An exposed β-strand poses a double problem for a binder: its backbone offers hydrogen bonds that must compete with water, while its side chains form an uneven surface that must be matched in shape and polarity. The site considered here, on an amniote dynein light chain, combines such strands with the beginning of a helix. The binder was a 120-residue nanobody, numbered sequentially along its chain rather than by an antibody scheme. All structures and binding outcomes described here came from computation, not measurement.

Target sequence: MGENKAEIKDTDMTDEMQKQAVQCALQALEQHSPECNVAANIKREFDRRYSPTWHCVVGRNFSSCVTHETNHFIFAYLGHVALLLFKSS

Starting nanobody: QVQLQESGGGLVQAGGSLRLSCAASGRTSSLEIMAWFRQTPGKEREFVAAILLKPPGTLYADSVKGRLTISRGNAKNTVSLQMNVLKPDDTAVYYCAANPVYNLFDMAYWGQGTQVTVSS

The predicted pose of the binder on its target:
Amino acid sequence: MGENKAEIKDTDMTDEMQKQAVQCALQALEQHSPECNVAANIKREFDRRYSPTWHCVVGRNFSSCVTHETNHFIFAYLGHVALLLFKSS
Amino acid sequence: QVQLQESGGGLVQAGGSLRLSCAASGRTSSLEIMAWFRQTPGKEREFVAAILLKPPGTLYADSVKGRLTISRGNAKNTVSLQMNVLKPDDTAVYYCAANPVYNLFDMAYWGQGTQVTVSS
Repeated sequence: MGENKAEIKDTDMTDEMQKQAVQCALQALEQHSPECNVAANIKREFDRRYSPTWHCVVGRNFSSCVTHETNHFIFAYLGHVALLLFKSS
Repeated sequence: QVQLQESGGGLVQAGGSLRLSCAASGRTSSLEIMAWFRQTPGKEREFVAAILLKPPGTLYADSVKGRLTISRGNAKNTVSLQMNVLKPDDTAVYYCAANPVYNLFDMAYWGQGTQVTVSS
């Protein structure tokens, strides 16, 4: 396995939360294809761990403009999958 | 189910503008995201722009960033795509799509498409 399958493009999360986001997303991708419930699984897990309300978008290539709580935003690539994960009240 | 109806397509000269609209009807309360995709013959359908329906947020393909703007329309359950400084490469069938989950790989609902043709 390569050293790192995740490329974090932009984030204001703590290092620990970044690690949890990447870990959770890699696990979801291993259990599901990108076309399935990957985003819903990541959102559900983050709502459980860090309280609602989280939003997770998966796609091939995009940039985003979202309103999020400070320290609760990450945009990353996991291979060819773009991942947007953020918390909004 | 959800039905999507696009409008606003047509023929326009390069450098011109068009505004596409998509109206969603049926069981729309479950929708989380609406998006525009486009397709030219012989090529795969390509993501253009999306808008999150519950939290504020917009997403854009890099190829259209700065020229195309997605927004909520005036009518309930309507989204618009403002297309400025159009180029011949923007010629395509534009599809509205919607999903109850935030997954751009496999959208659940699709419109019939509207043709946009940009002449030089």

In the starting model, the nanobody's T58 and Y60 made backbone hydrogen bonds with target C65 and S63. In CDR3, Y102 and L104 did the same with target V58, while N103, F105 and D106 reached toward target E35. Each step was compared with the baseline, meaning the best design up to that point.

The first step, F105→Q in CDR3, reduced predicted binding sharply. The phenylalanine had spread across target P34, E35, V58, G59, R60 and V81, whereas glutamine touched only G59. The binder's N103 also lost its hydrogen bond to the P34 backbone. A flexible amide was probably a poor substitute for a broad ring covering the two valines.

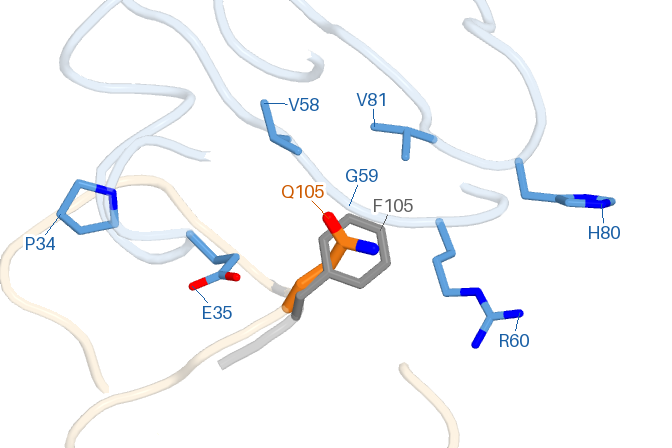
F105→Q, with the old side chain in gray, the new one in orange and target residues, including E35, V58, G59 and V81, in blue. These views use one predicted model apiece and draw its polar contacts as dashes; the text counts only contacts that most of the models share.

N103→W, also in CDR3, had a strongly negative predicted effect. Asparagine had hydrogen-bonded to the backbone of target P34, E35 and C36 and rested against V58. The tryptophan variant could not be placed reliably, so its contacts were unknown, although an indole would be unlikely to reproduce the small amide's bonding pattern.

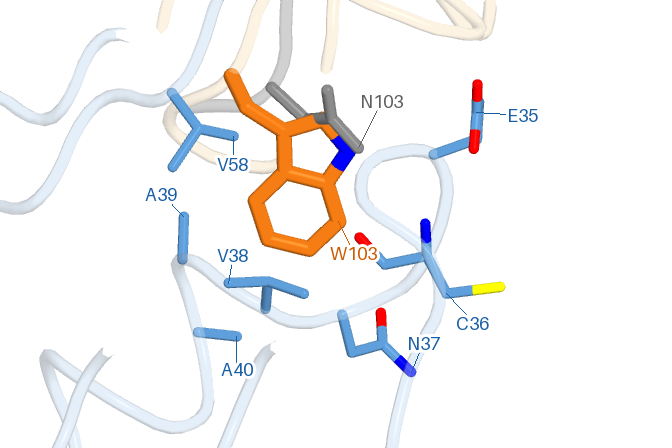
N103→W, laid onto the baseline pose near target E35, C36, V38 and V58.

With P56→R/N103→W, predicted binding improved, and this design became the baseline. In CDR2, proline had only grazed target V66 and T67, but R56 formed a backbone hydrogen bond with T67. W103 traded the asparagine's hydrogen bonds for packing against target E35, C36, V38 and V58, while the binder's F105 withdrew from P34 and E35. Since tryptophan alone had fared badly, its value evidently depended on context. Better anchoring of CDR2 may have helped the large ring settle, but arginine was never tested alone.

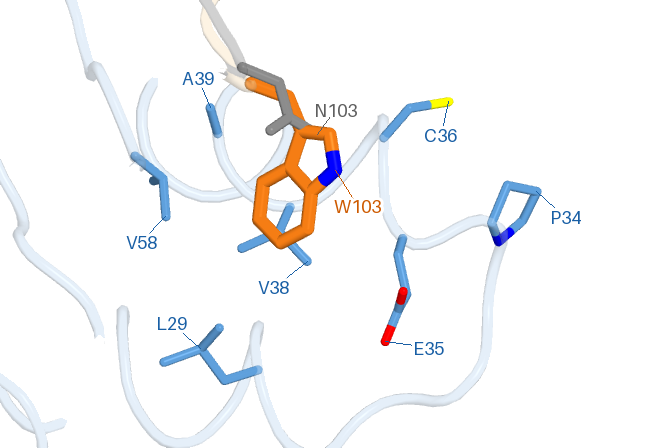
N103→W beside target E35, C36, V38 and V58.

Predicted binding fell steeply after W103→F. Phenylalanine kept the contacts with target E35, C36 and V58 but no longer reached V38. This suggested that aromatic character was not enough, and that the longer indole filled the space between helix and strand more completely.

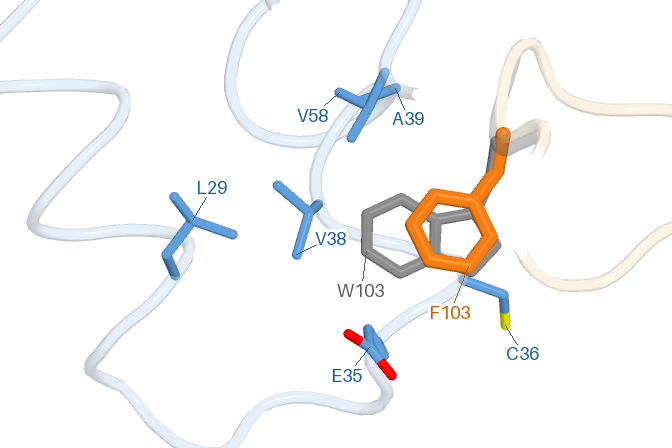
W103→F, with target E35, C36, V38 and V58.

For Y102→K/W103→E, the predicted effect was negative. K102 preserved the backbone bond with target V58 but gave up the tyrosine's packing on H55. E103 hydrogen-bonded to the backbone of target V38 and A39, as suits a carboxylate near the start of a helix, but lost the ring's packing on E35, C36 and V38. Elsewhere, the binder's L52 and V101 gained contact with target V57 and N37, respectively, while R56 lost its bond to T67 and L104 left V57 and G59. The cost could not be assigned to either mutation alone.

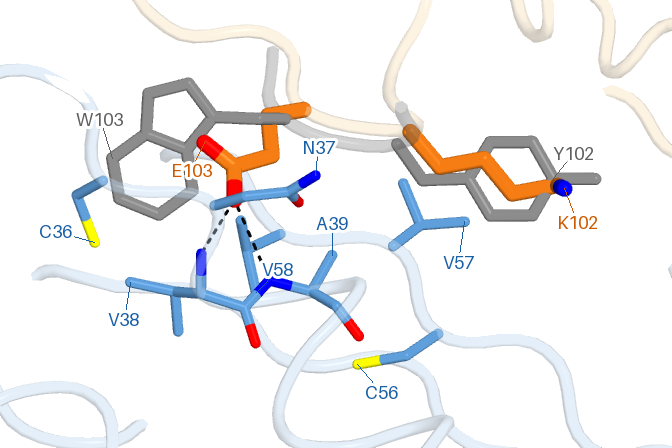
Y102→K/W103→E among target C56, V38, A39 and V58.

The combination L59→S/L104→H/F105→L greatly reduced predicted binding and left no dependable pose. In the baseline, CDR2's L59 had covered target F62 and S64, L104 had lain across V57 to G59 and F62, and F105 had covered V58 to R60 and V81. Making two of these side chains polar and shrinking the third plausibly removed too much hydrophobic contact at once.

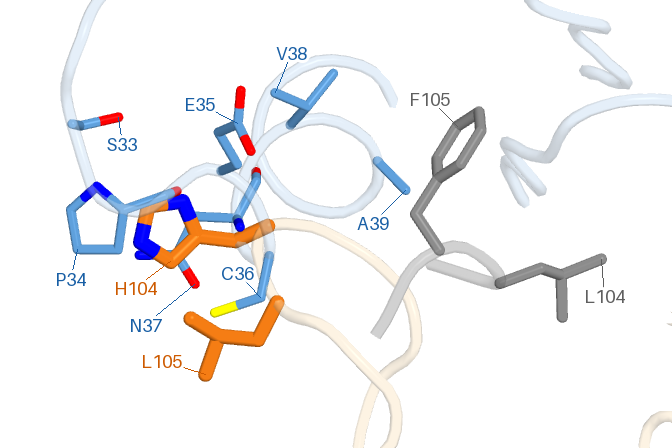
L104→H/F105→L, laid onto the baseline pose, with target residues S33 to A39.

G57→P in CDR2 lowered predicted binding by a wide margin. The glycine had made only glancing contact with target C65 and V66, and the variant had no well-defined placement. Glycine sat between the binder's R56 and T58, both backbone-bonded to the target, so proline may have distorted or crowded that stretch.

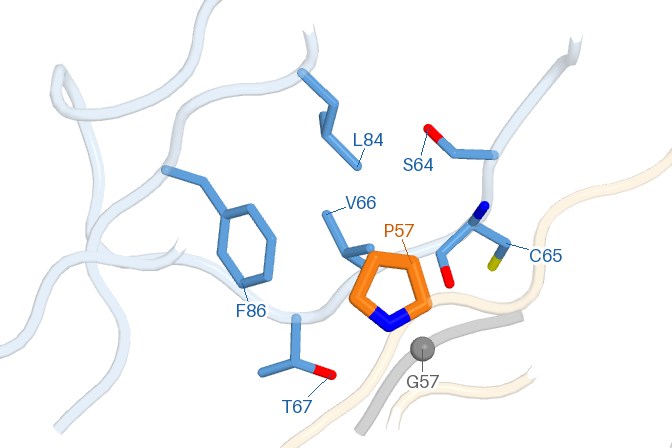
G57→P, laid onto the baseline pose beside target C65, V66 and T67.

A large drop in predicted binding followed L104→Q. Leucine had packed on target V57, V58, G59 and F62 and made a backbone bond with V58, but glutamine retained only the packing on V58. The disturbance spread within the binder: Y102 lost its own backbone bond to target V58, and W103 lost contact with V38 and V58. The leucine's nonpolar fit therefore seemed to help hold the surrounding loop against the strand.

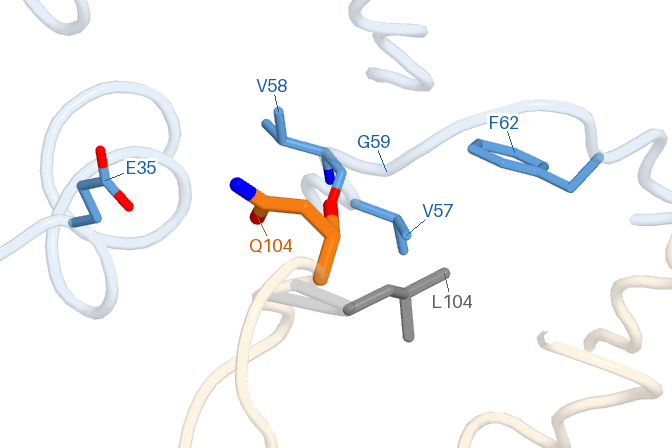
L104→Q near target V57, V58, G59 and F62.

P55→A in CDR2 improved predicted binding and was carried into the baseline. Alanine touched target H55 and F86 just as proline had. The gains appeared elsewhere, with the binder's R56 now packing on target T67 and Y102 hydrogen-bonding to target H55. Removing the proline ring may have let the loop and its neighbors settle more closely.

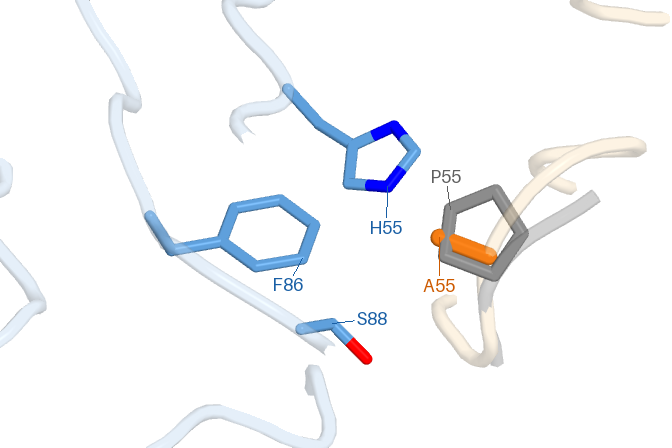
P55→A next to target H55, F86 and S88.

Y102→F had a large negative effect on predicted binding. The backbone bond with target V58 and the packing on C56 and V57 survived, but both the hydrogen bond and the packing with H55 disappeared. As the two residues differ only by a hydroxyl, that polar group appeared important to how tyrosine fitted here.

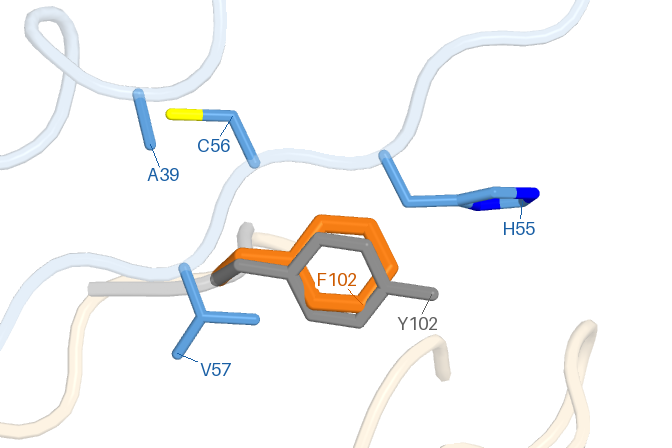
Y102→F facing target H55, C56 and V57.

Under Y102→W, predicted binding was also much reduced. Tryptophan kept the tyrosine's packing partners and its backbone bond, and even reached target F86, but it made no hydrogen bond to H55. Extra ring surface apparently could not replace a well-placed polar group.

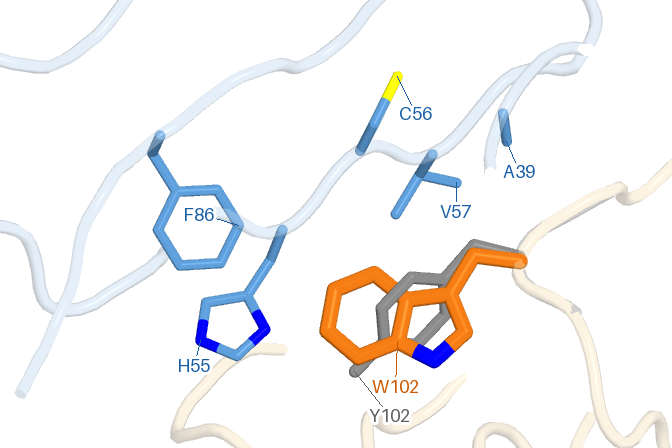
Y102→W with target H55, C56, V57 and F86.

G57→L reduced predicted binding severely, and again no trustworthy pose replaced the glycine's light contact with target C65 and V66. With both leucine and proline unfavorable, the likely explanation was either too little room for a side chain or a backbone shape that glycine adopts most easily.

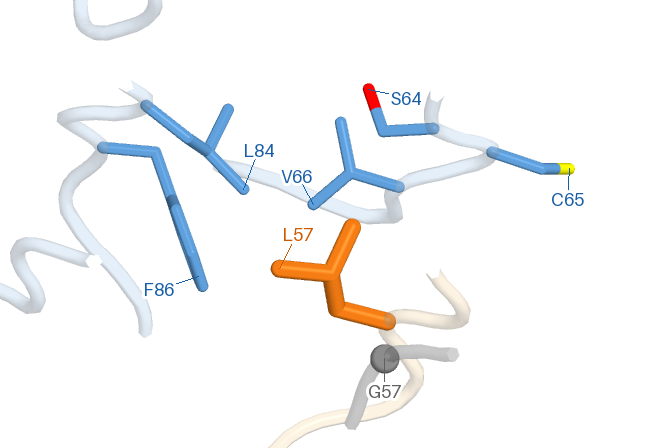
G57→L beside target S64, C65 and V66.

The predicted effect of E32→L/I33→V/Y102→Q was positive, making this the new baseline. The two CDR1 positions had no consistent target contact before or after. Q102 gave up the tyrosine's contacts with target H55 and its packing on C56, but hydrogen-bonded to the C56 backbone while keeping the V57 packing and the V58 backbone bond. The binder's L52 also gained contact with target V57. Position 102 thus seemed able to use a polar partner other than the histidine. Glutamine could not take sole credit, however, because the CDR1 mutations might have acted indirectly.

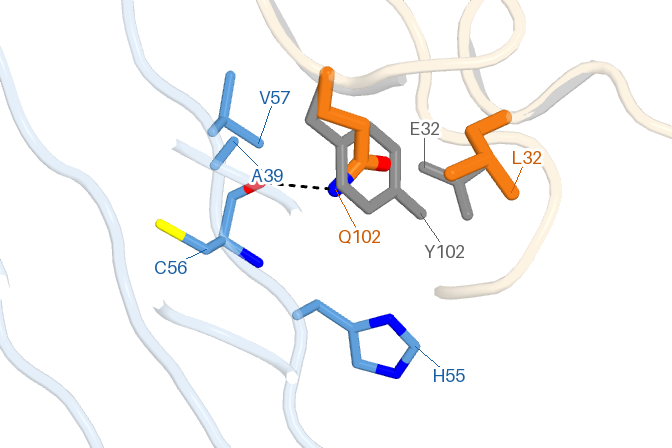
E32→L and Y102→Q, with target A39, H55, C56 and V57.

L52→T/F105→S cut predicted binding drastically, leaving the binder's position uncertain. L52 in CDR2 had packed on target V57 and F86, and F105 on V58, G59, R60 and V81. Small hydroxyl-bearing residues would be expected to cover both patches poorly. That agreed with the earlier glutamine result at 105, but did not reveal how much L52 mattered by itself.

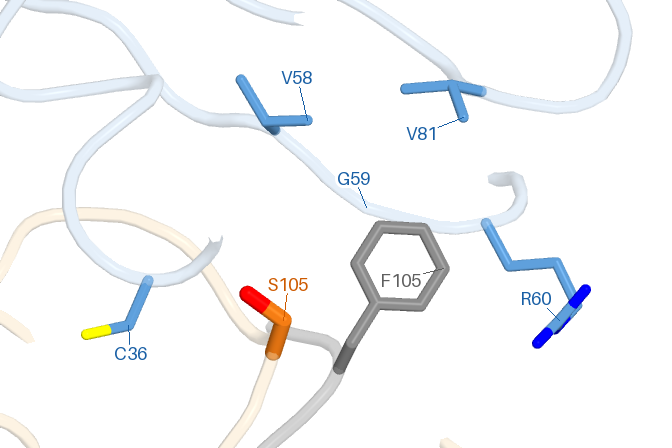
F105→S, laid onto the baseline pose near target V58, G59, R60 and V81.

Predicted binding was reduced by L104→I. Isoleucine kept the backbone bond with target V58 and the packing on F62, but touched G59 in place of V57. The two isomers are similarly hydrophobic, so the position of the branch probably mattered, with leucine better shaped to reach the valine.

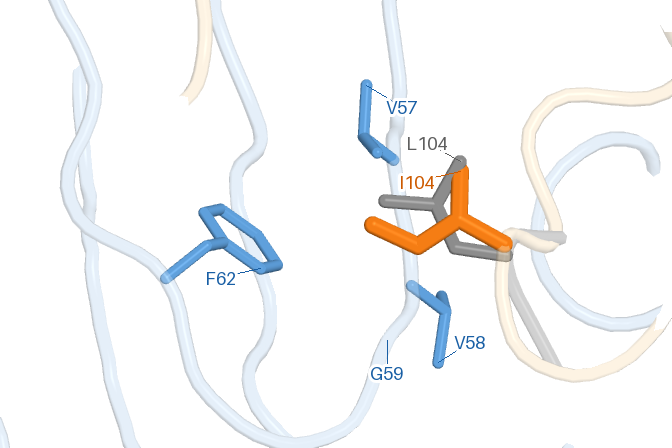
L104→I among target V57, V58, G59 and F62.

R56→P/Q102→R/W103→N had a strongly negative predicted effect. P56 kept both the backbone bond and the packing with target T67 and added S88, showing that those T67 contacts did not require arginine. R102 hydrogen-bonded to target H55 instead of the C56 backbone, and N103 bonded to the E35 backbone but lost the tryptophan's contact with V38. The binder's A55 left target F86, while L59 and F105 gained S64 and E35, respectively. Losing V38 echoed the phenylalanine result at 103, though the contacts did not single out a cause.

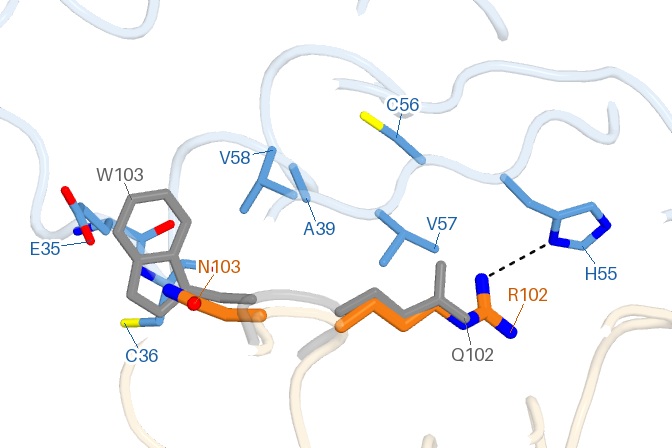
Q102→R/W103→N near target E35, C36, H55, C56 and V58.

The best design overall carried E32→L/I33→V/P55→A/P56→R/Y102→Q/N103→W. Its predicted binding was greatly improved over the start, and its interface was modelled with confidence.

Final nanobody: QVQLQESGGGLVQAGGSLRLSCAASGRTSSLLVMAWFRQTPGKEREFVAAILLKARGTLYADSVKGRLTISRGNAKNTVSLQMNVLKPDDTAVYYCAANPVQWLFDMAYWGQGTQVTVSS

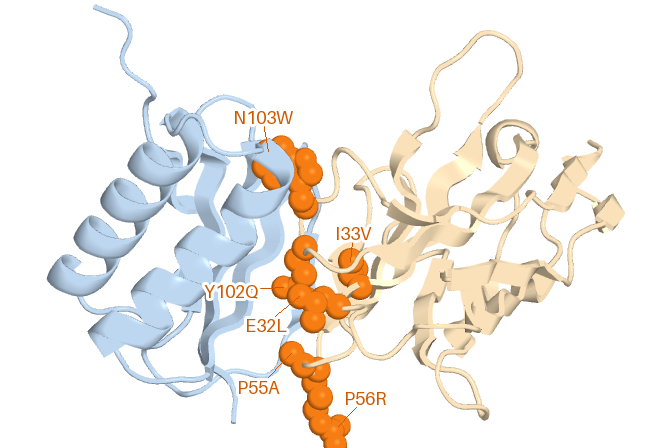
The final complex, with the target in pale blue, the binder in pale orange and the side chains that differ from the start as orange spheres.

For this target, the predictions favored backbone pairing supported by closely fitted side chains. Binder positions 56, 58 and 60 bonded to the backbone of target T67, C65 and S63, while 102 and 104 bonded to V58. In CDR3, the preferred residues were tryptophan at 103 reaching target V38, leucine at 104 against V57 and F62, and phenylalanine at 105 over V58 and V81. The tryptophan was favorable only in designs that also carried R56. Position 102 did best with a neutral hydrogen-bonding side chain, either tyrosine toward target H55 or glutamine toward the C56 backbone. In CDR2, the predictions favored alanine over proline at 55 and glycine at 57, with leucines at 52 and 59 retained on the nonpolar surface of target V57, F62 and F86.

The changes to avoid, by the same predictions, were a larger residue at binder position 57, polar replacements at 104 or 105, isoleucine at 104, a smaller ring at 103, and rings at 102 that left its hydrogen-bonding partners unmet.